Designing an antibody Fv against a Novosphingobium STAS domain protein

The target is a STAS domain-containing protein from an unclassified Novosphingobium, possibly one domain of a longer chain: MSIVVESEIVRLVGACPVEDAEPLLLALQDDPQRVVDVSAMEGAHFAVLQLLALFARRIEGDFADPLLQRLSFAAPQPPAL

The starting design is an antibody Fv: VH: QVQLQESGAEVMKPGASVKISCKATGYTFTGYPMEWMKQRPGGGLEYIGEIKPANGNTYYNEKFKGKATFTADTSSNTAYMQLSSLTSEDSAVYYCARFSVHDAYWGQGTTLTVSS VL: DIELTQSPATLSVTPGDSVSLSCRASQSVSRSLHWYQQKSHEPPRLLIKYANTLQSGIPSRFSGSGSGTDFTLSINSVETEDFGMYFCGQTRDLPFTFGGGTKLEIK

In silico complex, binder last:
Amino acid sequence: MSIVVESEIVRLVGACPVEDAEPLLLALQDDPQRVVDVSAMEGAHFAVLQLLALFARRIEGDFADPLLQRLSFAAPQPPAL
Amino acid sequence: QVQLQESGAEVMKPGASVKISCKATGYTFTGYPMEWMKQRPGGGLEYIGEIKPANGNTYYNEKFKGKATFTADTSSNTAYMQLSSLTSEDSAVYYCARFSVHDAYWGQGTTLTVSS
Amino acid sequence: DIELTQSPATLSVTPGDSVSLSCRASQSVSRSLHWYQQKSHEPPRLLIKYANTLQSGIPSRFSGSGSGTDFTLSINSVETEDFGMYFCGQTRDLPFTFGGGTKLEIK
């Protein structure tokens, strides 16, 4: 299981292939305030990383991906959506 | 283990500026925002804002815009908060904290006293 | 800003009593409400995260309940080390906000 959705949290676990993109998108659309926990993520398809960059308000964890670390997540302003 | 070590107490005159440091150990500094709080004597906690050390992005509670400025040094795993134009209303204990979905760790607090 | 209102302000009890502390939010925070204990001259200590999840290392006499706007911290059979201040805090929306606190003191 690569994506675990909880009421306040979505966790990415292990390898996150392209098949994880749609569940991730749905979880963030359902509650844009969900925190994305990447501490157990070991890798991710570019589509998953793109969704994190575009839609994740807050990302936490020890994942040293240069794209993810350089992106300006969660301007803490309410998103347009 | 996770430890947030803040700089020592400060006694300052009105109008001055102060820079409080928060050195993080025991976790990946760039993986989590660093939070800052104010607590006045006998009062509750106020959230000042946060910095994301990986990219320098900040959020400031509107109440503290123009008062507080956050920076972070990823080479030393240290976050900083500068308070400017100090008044007696700035006398408080200031905390850094790392919140996550799993844990909350707080520094020991930095007492700031602003008086003549 | 989401306002958190704690009640009562002070709770005087004898060790062995069971107590409940209330935290009410001005708008829903879903389950993103956390409880902290603060003793004199110490930073806050996380007790309960996400309304009802006991933090590792916290005695099981502490429990939390609630969702949305109404939250409760319960302490079953208060011990002498439990006296101090208790704060709720929400992390649903920025700015994060905290309640004014409940002081638990010996009767």

Each chain is numbered sequentially, and binder residues are marked heavy or light. All structures and binding effects described here are computed, and none has been measured.

The site consists mostly of strands and loops. The heavy chain covers target R58 through D62, with heavy E35 and E50 forming salt bridges to R58, while its CDR-H3 loop reaches target I9, V35 and D37. The light chain faces target E8, D31 and Q33. Each mutant is made from the best design so far and compared with it.

The first mutant, heavy E35Y/E50Y with light L94D, is much less likely to bind, by the model. Both glutamates originally pair with target R58, and light L94 only grazes target R57. The mutant cannot be placed reliably on the target. Replacing the carboxylates around an arginine with bulky, neutral rings is a plausible cause, though the mutations are not tested separately here.

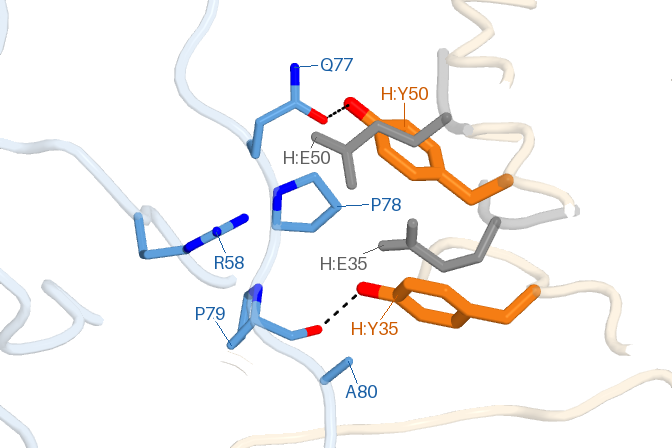
Heavy E35Y/E50Y near target R58 and Q77 to A80, with old side chains in gray, new ones in orange and target residues in blue. Only one of the repeated predictions is pictured each time, with dashes for its possible hydrogen bonds; the discussion ignores those that don't recur across predictions.

Heavy S100A/V101N with light R92Y is expected to hurt greatly. Heavy S100 lies at the edge of target E60, and V101 rests against target I9 and V35 while hydrogen bonding to E60 through its backbone. Light R92 forms salt bridges with target E8 and D31. No dependable binding geometry emerges, perhaps because the mutant both puts a polar amide on a hydrophobic patch and removes a complementary charge.

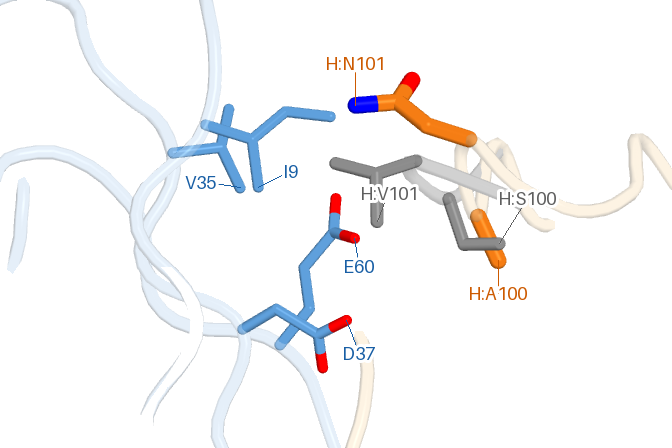
Heavy S100A/V101N, laid onto the earlier design's pose, with target I9, V35, D37 and E60.

With heavy E35S and light R92A, predicted binding is sharply reduced. Serine cannot supply the charge that meets target R58, and alanine can neither pair with target E8 and D31 nor cover Q33. The mutant's position on the target is uncertain. The result suggests that at least one of these charged anchors matters, without showing which.

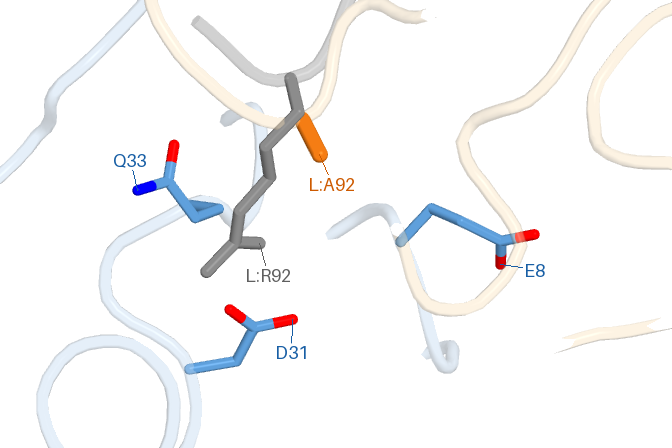
Light R92A with target E8, D31 and Q33.

Heavy K52R leaves predicted binding essentially unchanged. The lysine makes only glancing contact with target R57 and A74. Arginine lies against target F73 but brings its positive charge close to R58, and the hydrogen bonds from heavy F99 to target R58 and from light S32 to target E8 disappear. Gains and losses may cancel, and the mutation is not kept.

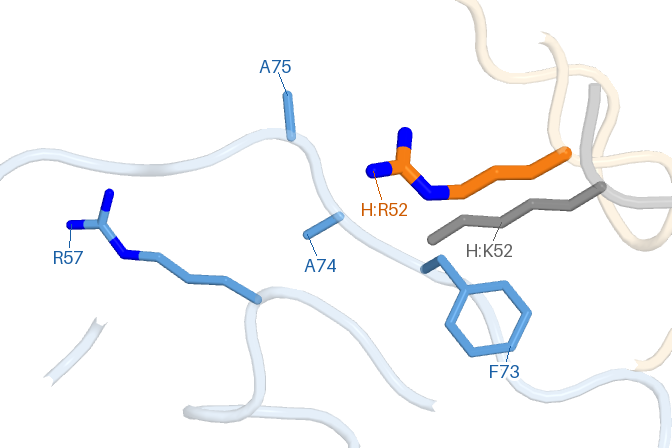
Heavy K52R with target R57, F73, A74 and A75.

Heavy T28L with light L94D is neither favored nor disfavored by the calculation. Heavy position 28 gives up its hydrogen bond to target D62 for leucine packing against D62 and Q69. The new light aspartate forms a salt bridge with target R57, which leucine hardly reaches. An added ion pair thus does not guarantee a net gain, and the starting design remains the best design so far.

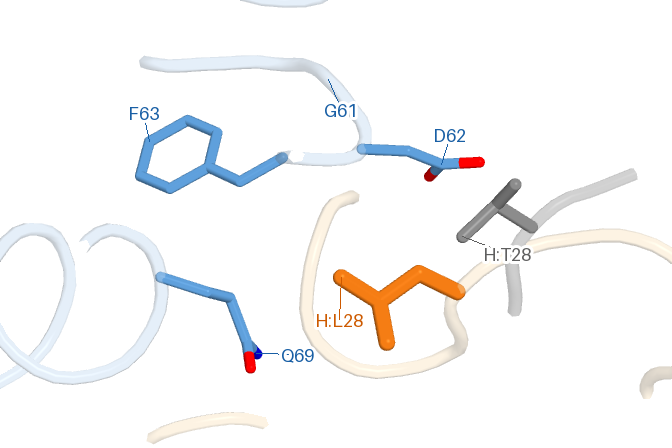
Heavy T28L with target G61, D62, F63 and Q69.

The mutant combining heavy F99M with light S30A/R92K is expected to be a weaker binder. Heavy F99 binds target R58 through its backbone, which methionine could also do. Alanine, however, lacks the hydroxyl that light S30 offers target E8, and lysine may bridge E8 and D31 less well than arginine's broad guanidinium group. These are inferences, since the model settles on no clear complex.

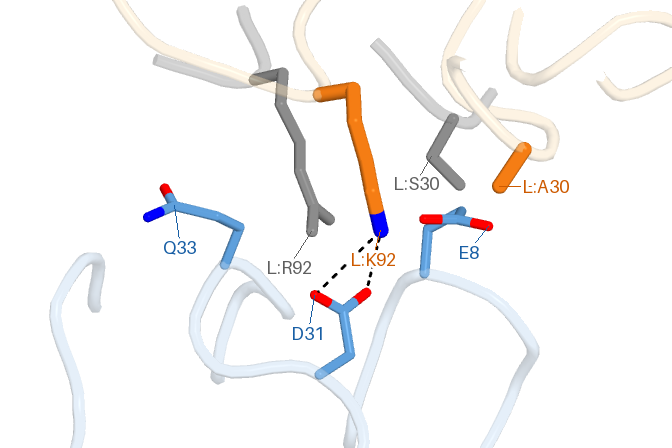
Light S30A/R92K with target E8, D31 and Q33.

Heavy P33Y/S100T with light F96Y is expected to help. Tyrosine at heavy 33 lies against target R58, as proline does, and T100 makes fuller contact with target E60 than serine. The hydroxyl of light Y96 hydrogen bonds to R58, which phenylalanine only brushes. Hydrogen bonding to target D62 shifts from heavy T28 to T30 and the G31 backbone, and heavy K52 reaches the backbone of target I59. A closer fit around R58 and E60 may explain the gain, but the credit is shared. This becomes the best design so far.

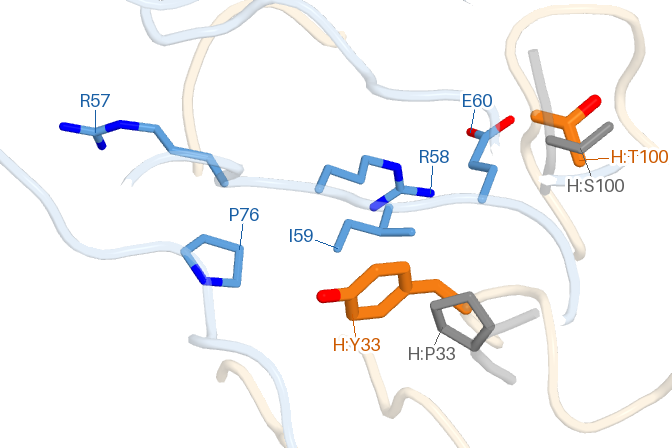
Heavy P33Y/S100T with target R57, R58, I59, E60 and P76.

Heavy E35D with light R31N/Y96E is strongly disfavored by the calculation, and no trustworthy arrangement of the complex is found. Light R31 is only marginally in contact with target S7 and E8 beforehand, while the other mutations alter partners of target R58. Aspartate may be too short to preserve the salt bridge, and glutamate may not take the place of the tyrosine ring. Negative charge near R58 does not appear sufficient in itself.

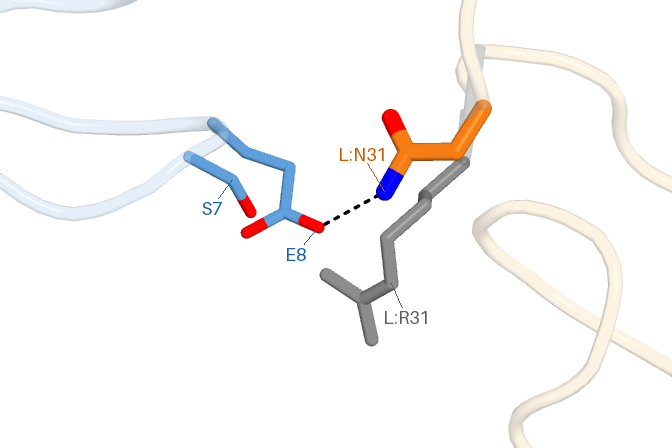
Light R31N with target S7 and E8.

Predicted binding is improved by heavy K52R/F99L. Leucine retains the backbone hydrogen bond to target R58. Arginine loses the lysine's bond to the target I59 backbone and only skims I59 and A74, while hydrogen bonding to target D62 returns from heavy T30 and G31 to T28. These contacts do not explain the gain. K52R alone was neutral, but in a different background, so F99L cannot be given sole credit. Both mutations are carried forward.

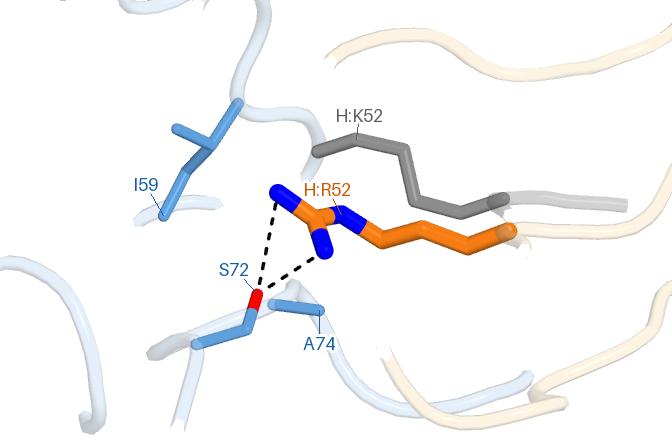
Heavy K52R with target I59, S72 and A74.

Heavy V101I with light S30V is less likely to bind, by the model. Isoleucine keeps the valine's contacts and extends its packing to target D37 and E60. Valine at light 30, however, loses the serine's hydrogen bond to target E8 and finds no lasting partner, and light D93 loses its bond to target Q33. The polar losses may outweigh the extra packing, although isoleucine could also be too large.

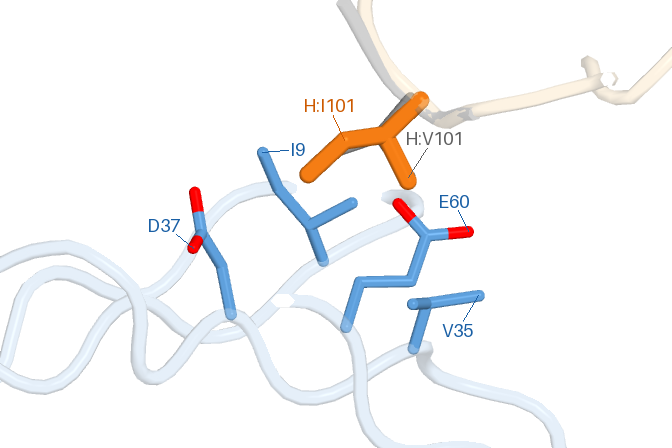
Heavy V101I with target I9, V35, D37 and E60.

Heavy Y32Q/Y33P with light S30R is expected to be a much weaker binder. Glutamine scarcely reaches target E60 and G61, which Y32 covers, and the restored proline still touches target R58. Light R30 replaces serine's hydrogen bond to target E8 with salt bridges to E8 and D31 and hydrogen bonding to S7, but it also approaches the positive target R34. That repulsion, the loss of the aromatic rings, or both may outweigh the new bonds.

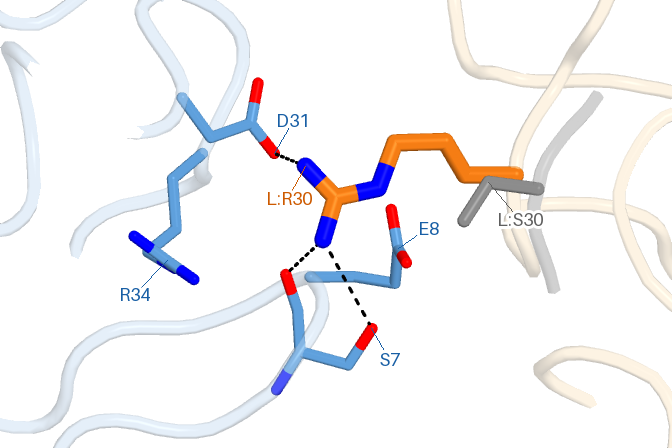
Light S30R with target S7, E8, D31 and R34.

For heavy Y33E/N55V, predicted binding is reduced. Glutamate stays against target R58 and adds a salt bridge, and valine makes closer contact with target S72 than asparagine does. The contacts alone do not account for the decline. One possibility is that R58, already paired with heavy E35 and E50, gains less from another carboxylate than from a ring alongside it.

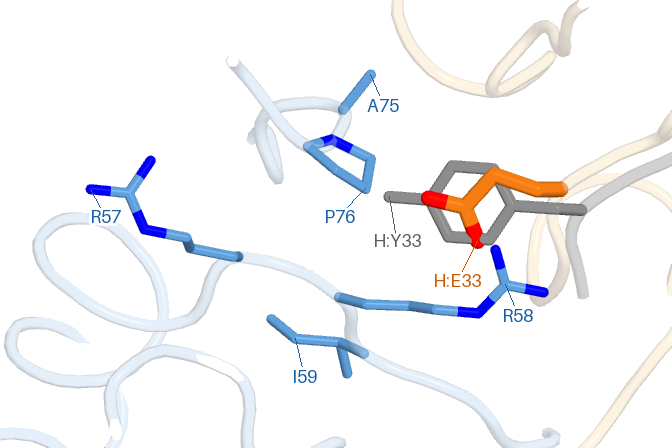
Heavy Y33E with target R57, R58, I59, A75 and P76.

Light R31G is favored by the calculation. The arginine leans against target E8 without forming a salt bridge. With glycine, the backbone hydrogen bonds to E8, recovering a bond seen in the starting design, and heavy H102 gains a hydrogen bond to target R11. Removing the long side chain may let the loop settle more closely around E8. The gain belongs to this mutation alone, and the mutant becomes the best design so far.

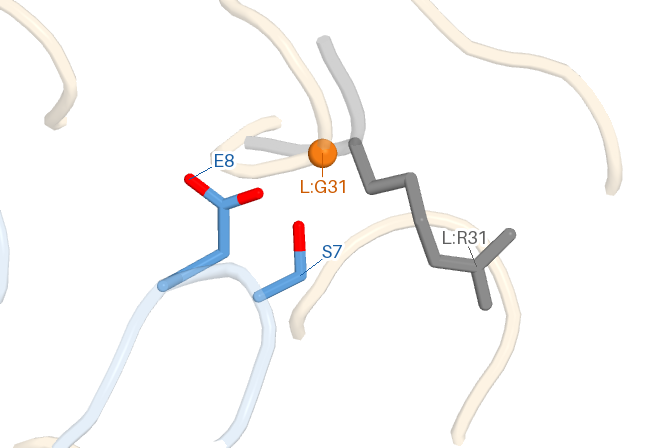
Light R31G with target S7 and E8.

Light S30D/S32I is expected to hurt severely. Both serines donate hydrogen bonds to target E8. Aspartate would put a negative charge beside that carboxylate, and isoleucine offers bulk with no side-chain donor. The model cannot position the mutant with confidence, consistent with the loss of a polar cradle for E8.

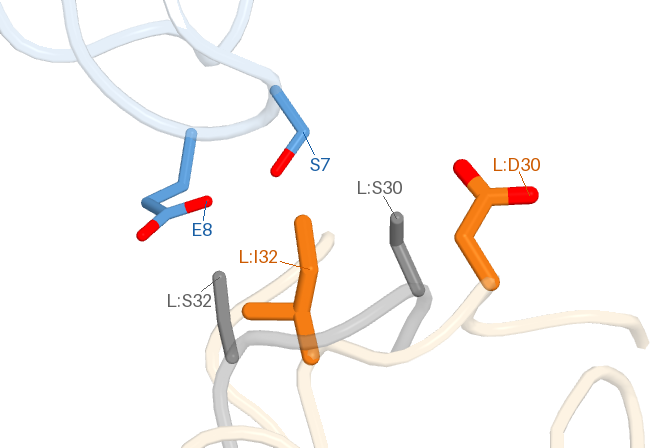
Light S30D/S32I with target S7 and E8.

Heavy Y33R/N57Y is far less likely to bind, by the model. The new arginine forms a salt bridge with target E60 and a hydrogen bond to the I59 backbone, but it places positive charge against R58, where the tyrosine ring was. Heavy position 57 trades slight contact with target S72 for packing against A75. Meanwhile heavy E35 and L99 lose their bonds to R58, and heavy Y32 leaves E60. Repulsion probably disrupts the network around R58.

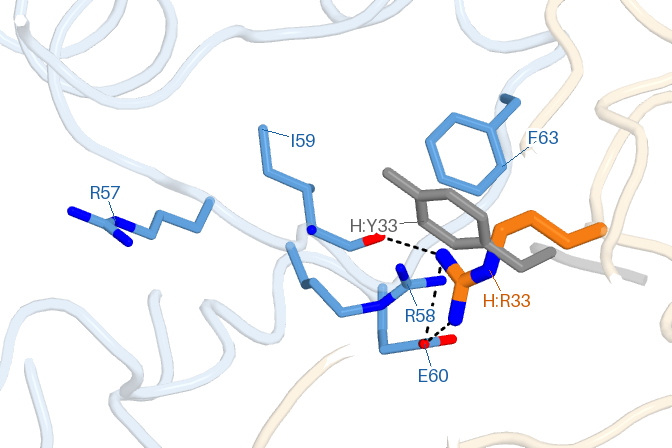
Heavy Y33R with target R57, R58, I59, E60 and F63.

Heavy Y33K alone greatly reduces predicted binding. A flexible, positive side chain replaces the ring beside target R58, and no reliable complex is obtained. Together with the arginine mutant, this suggests that positive charge is poorly tolerated here. Glutamate also appears in a disfavored mutant, so a neutral ring seems the better match.

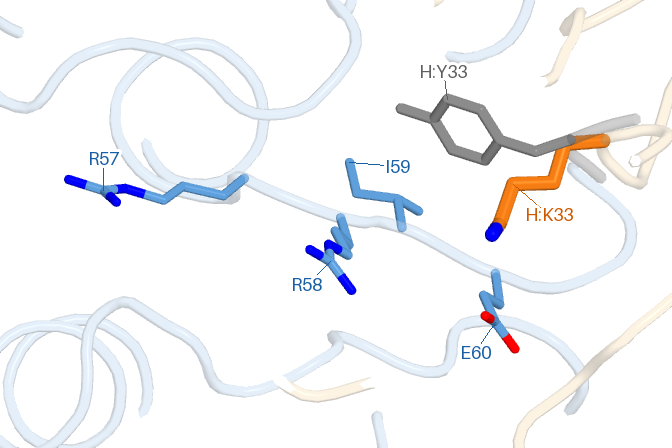
Heavy Y33K with target R57, R58, I59 and E60.

The best design overall carries heavy P33Y/K52R/F99L/S100T and light R31G/F96Y: VH: QVQLQESGAEVMKPGASVKISCKATGYTFTGYYMEWMKQRPGGGLEYIGEIRPANGNTYYNEKFKGKATFTADTSSNTAYMQLSSLTSEDSAVYYCARLTVHDAYWGQGTTLTVSS VL: DIELTQSPATLSVTPGDSVSLSCRASQSVSGSLHWYQQKSHEPPRLLIKYANTLQSGIPSRFSGSGSGTDFTLSINSVETEDFGMYFCGQTRDLPYTFGGGTKLEIK

It is expected to be a much stronger binder than the starting design, although its modelled interface is only moderately confident. In this final structure, heavy R52 hydrogen bonds to the backbone of target I59 and Q69 and lies against F73.

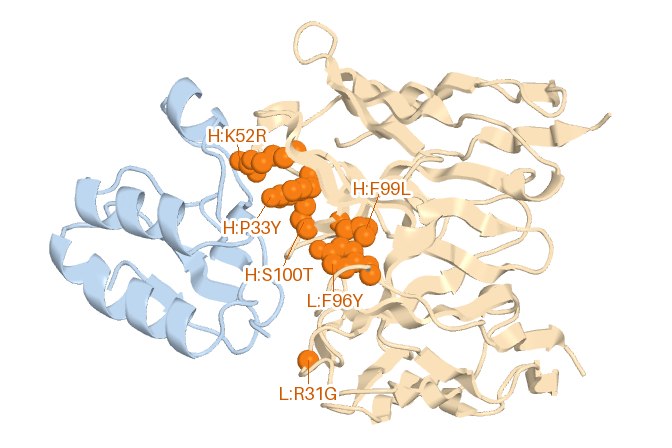
The final complex, with the target in pale blue, the binder in pale orange and side chains that differ from the start as orange spheres.

The predictions favor a binder built around two charged target residues, R58 and E8. For R58, they favor glutamates at heavy 35 and 50, tyrosine alongside at heavy 33 and a tyrosine hydroxyl from light 96. For E8, they favor serines at light 30 and 32, glycine between them, and arginine at light 92 that also reaches target D31. Elsewhere, the favored design has an aromatic ring at heavy 32 over target E60 and G61, valine at heavy 101 on target I9 and V35, and histidine at heavy 102 bonding to target R11 and D37. Many of these preferences rest on combined mutations or on contacts alone and remain tentative. The predictions argue against positive charge at heavy 33, against removing or shortening the charged anchors, and against acidic or hydrophobic replacements for the serines beside E8. Extra salt bridges bring no assured predicted benefit when they come at the cost of existing contacts.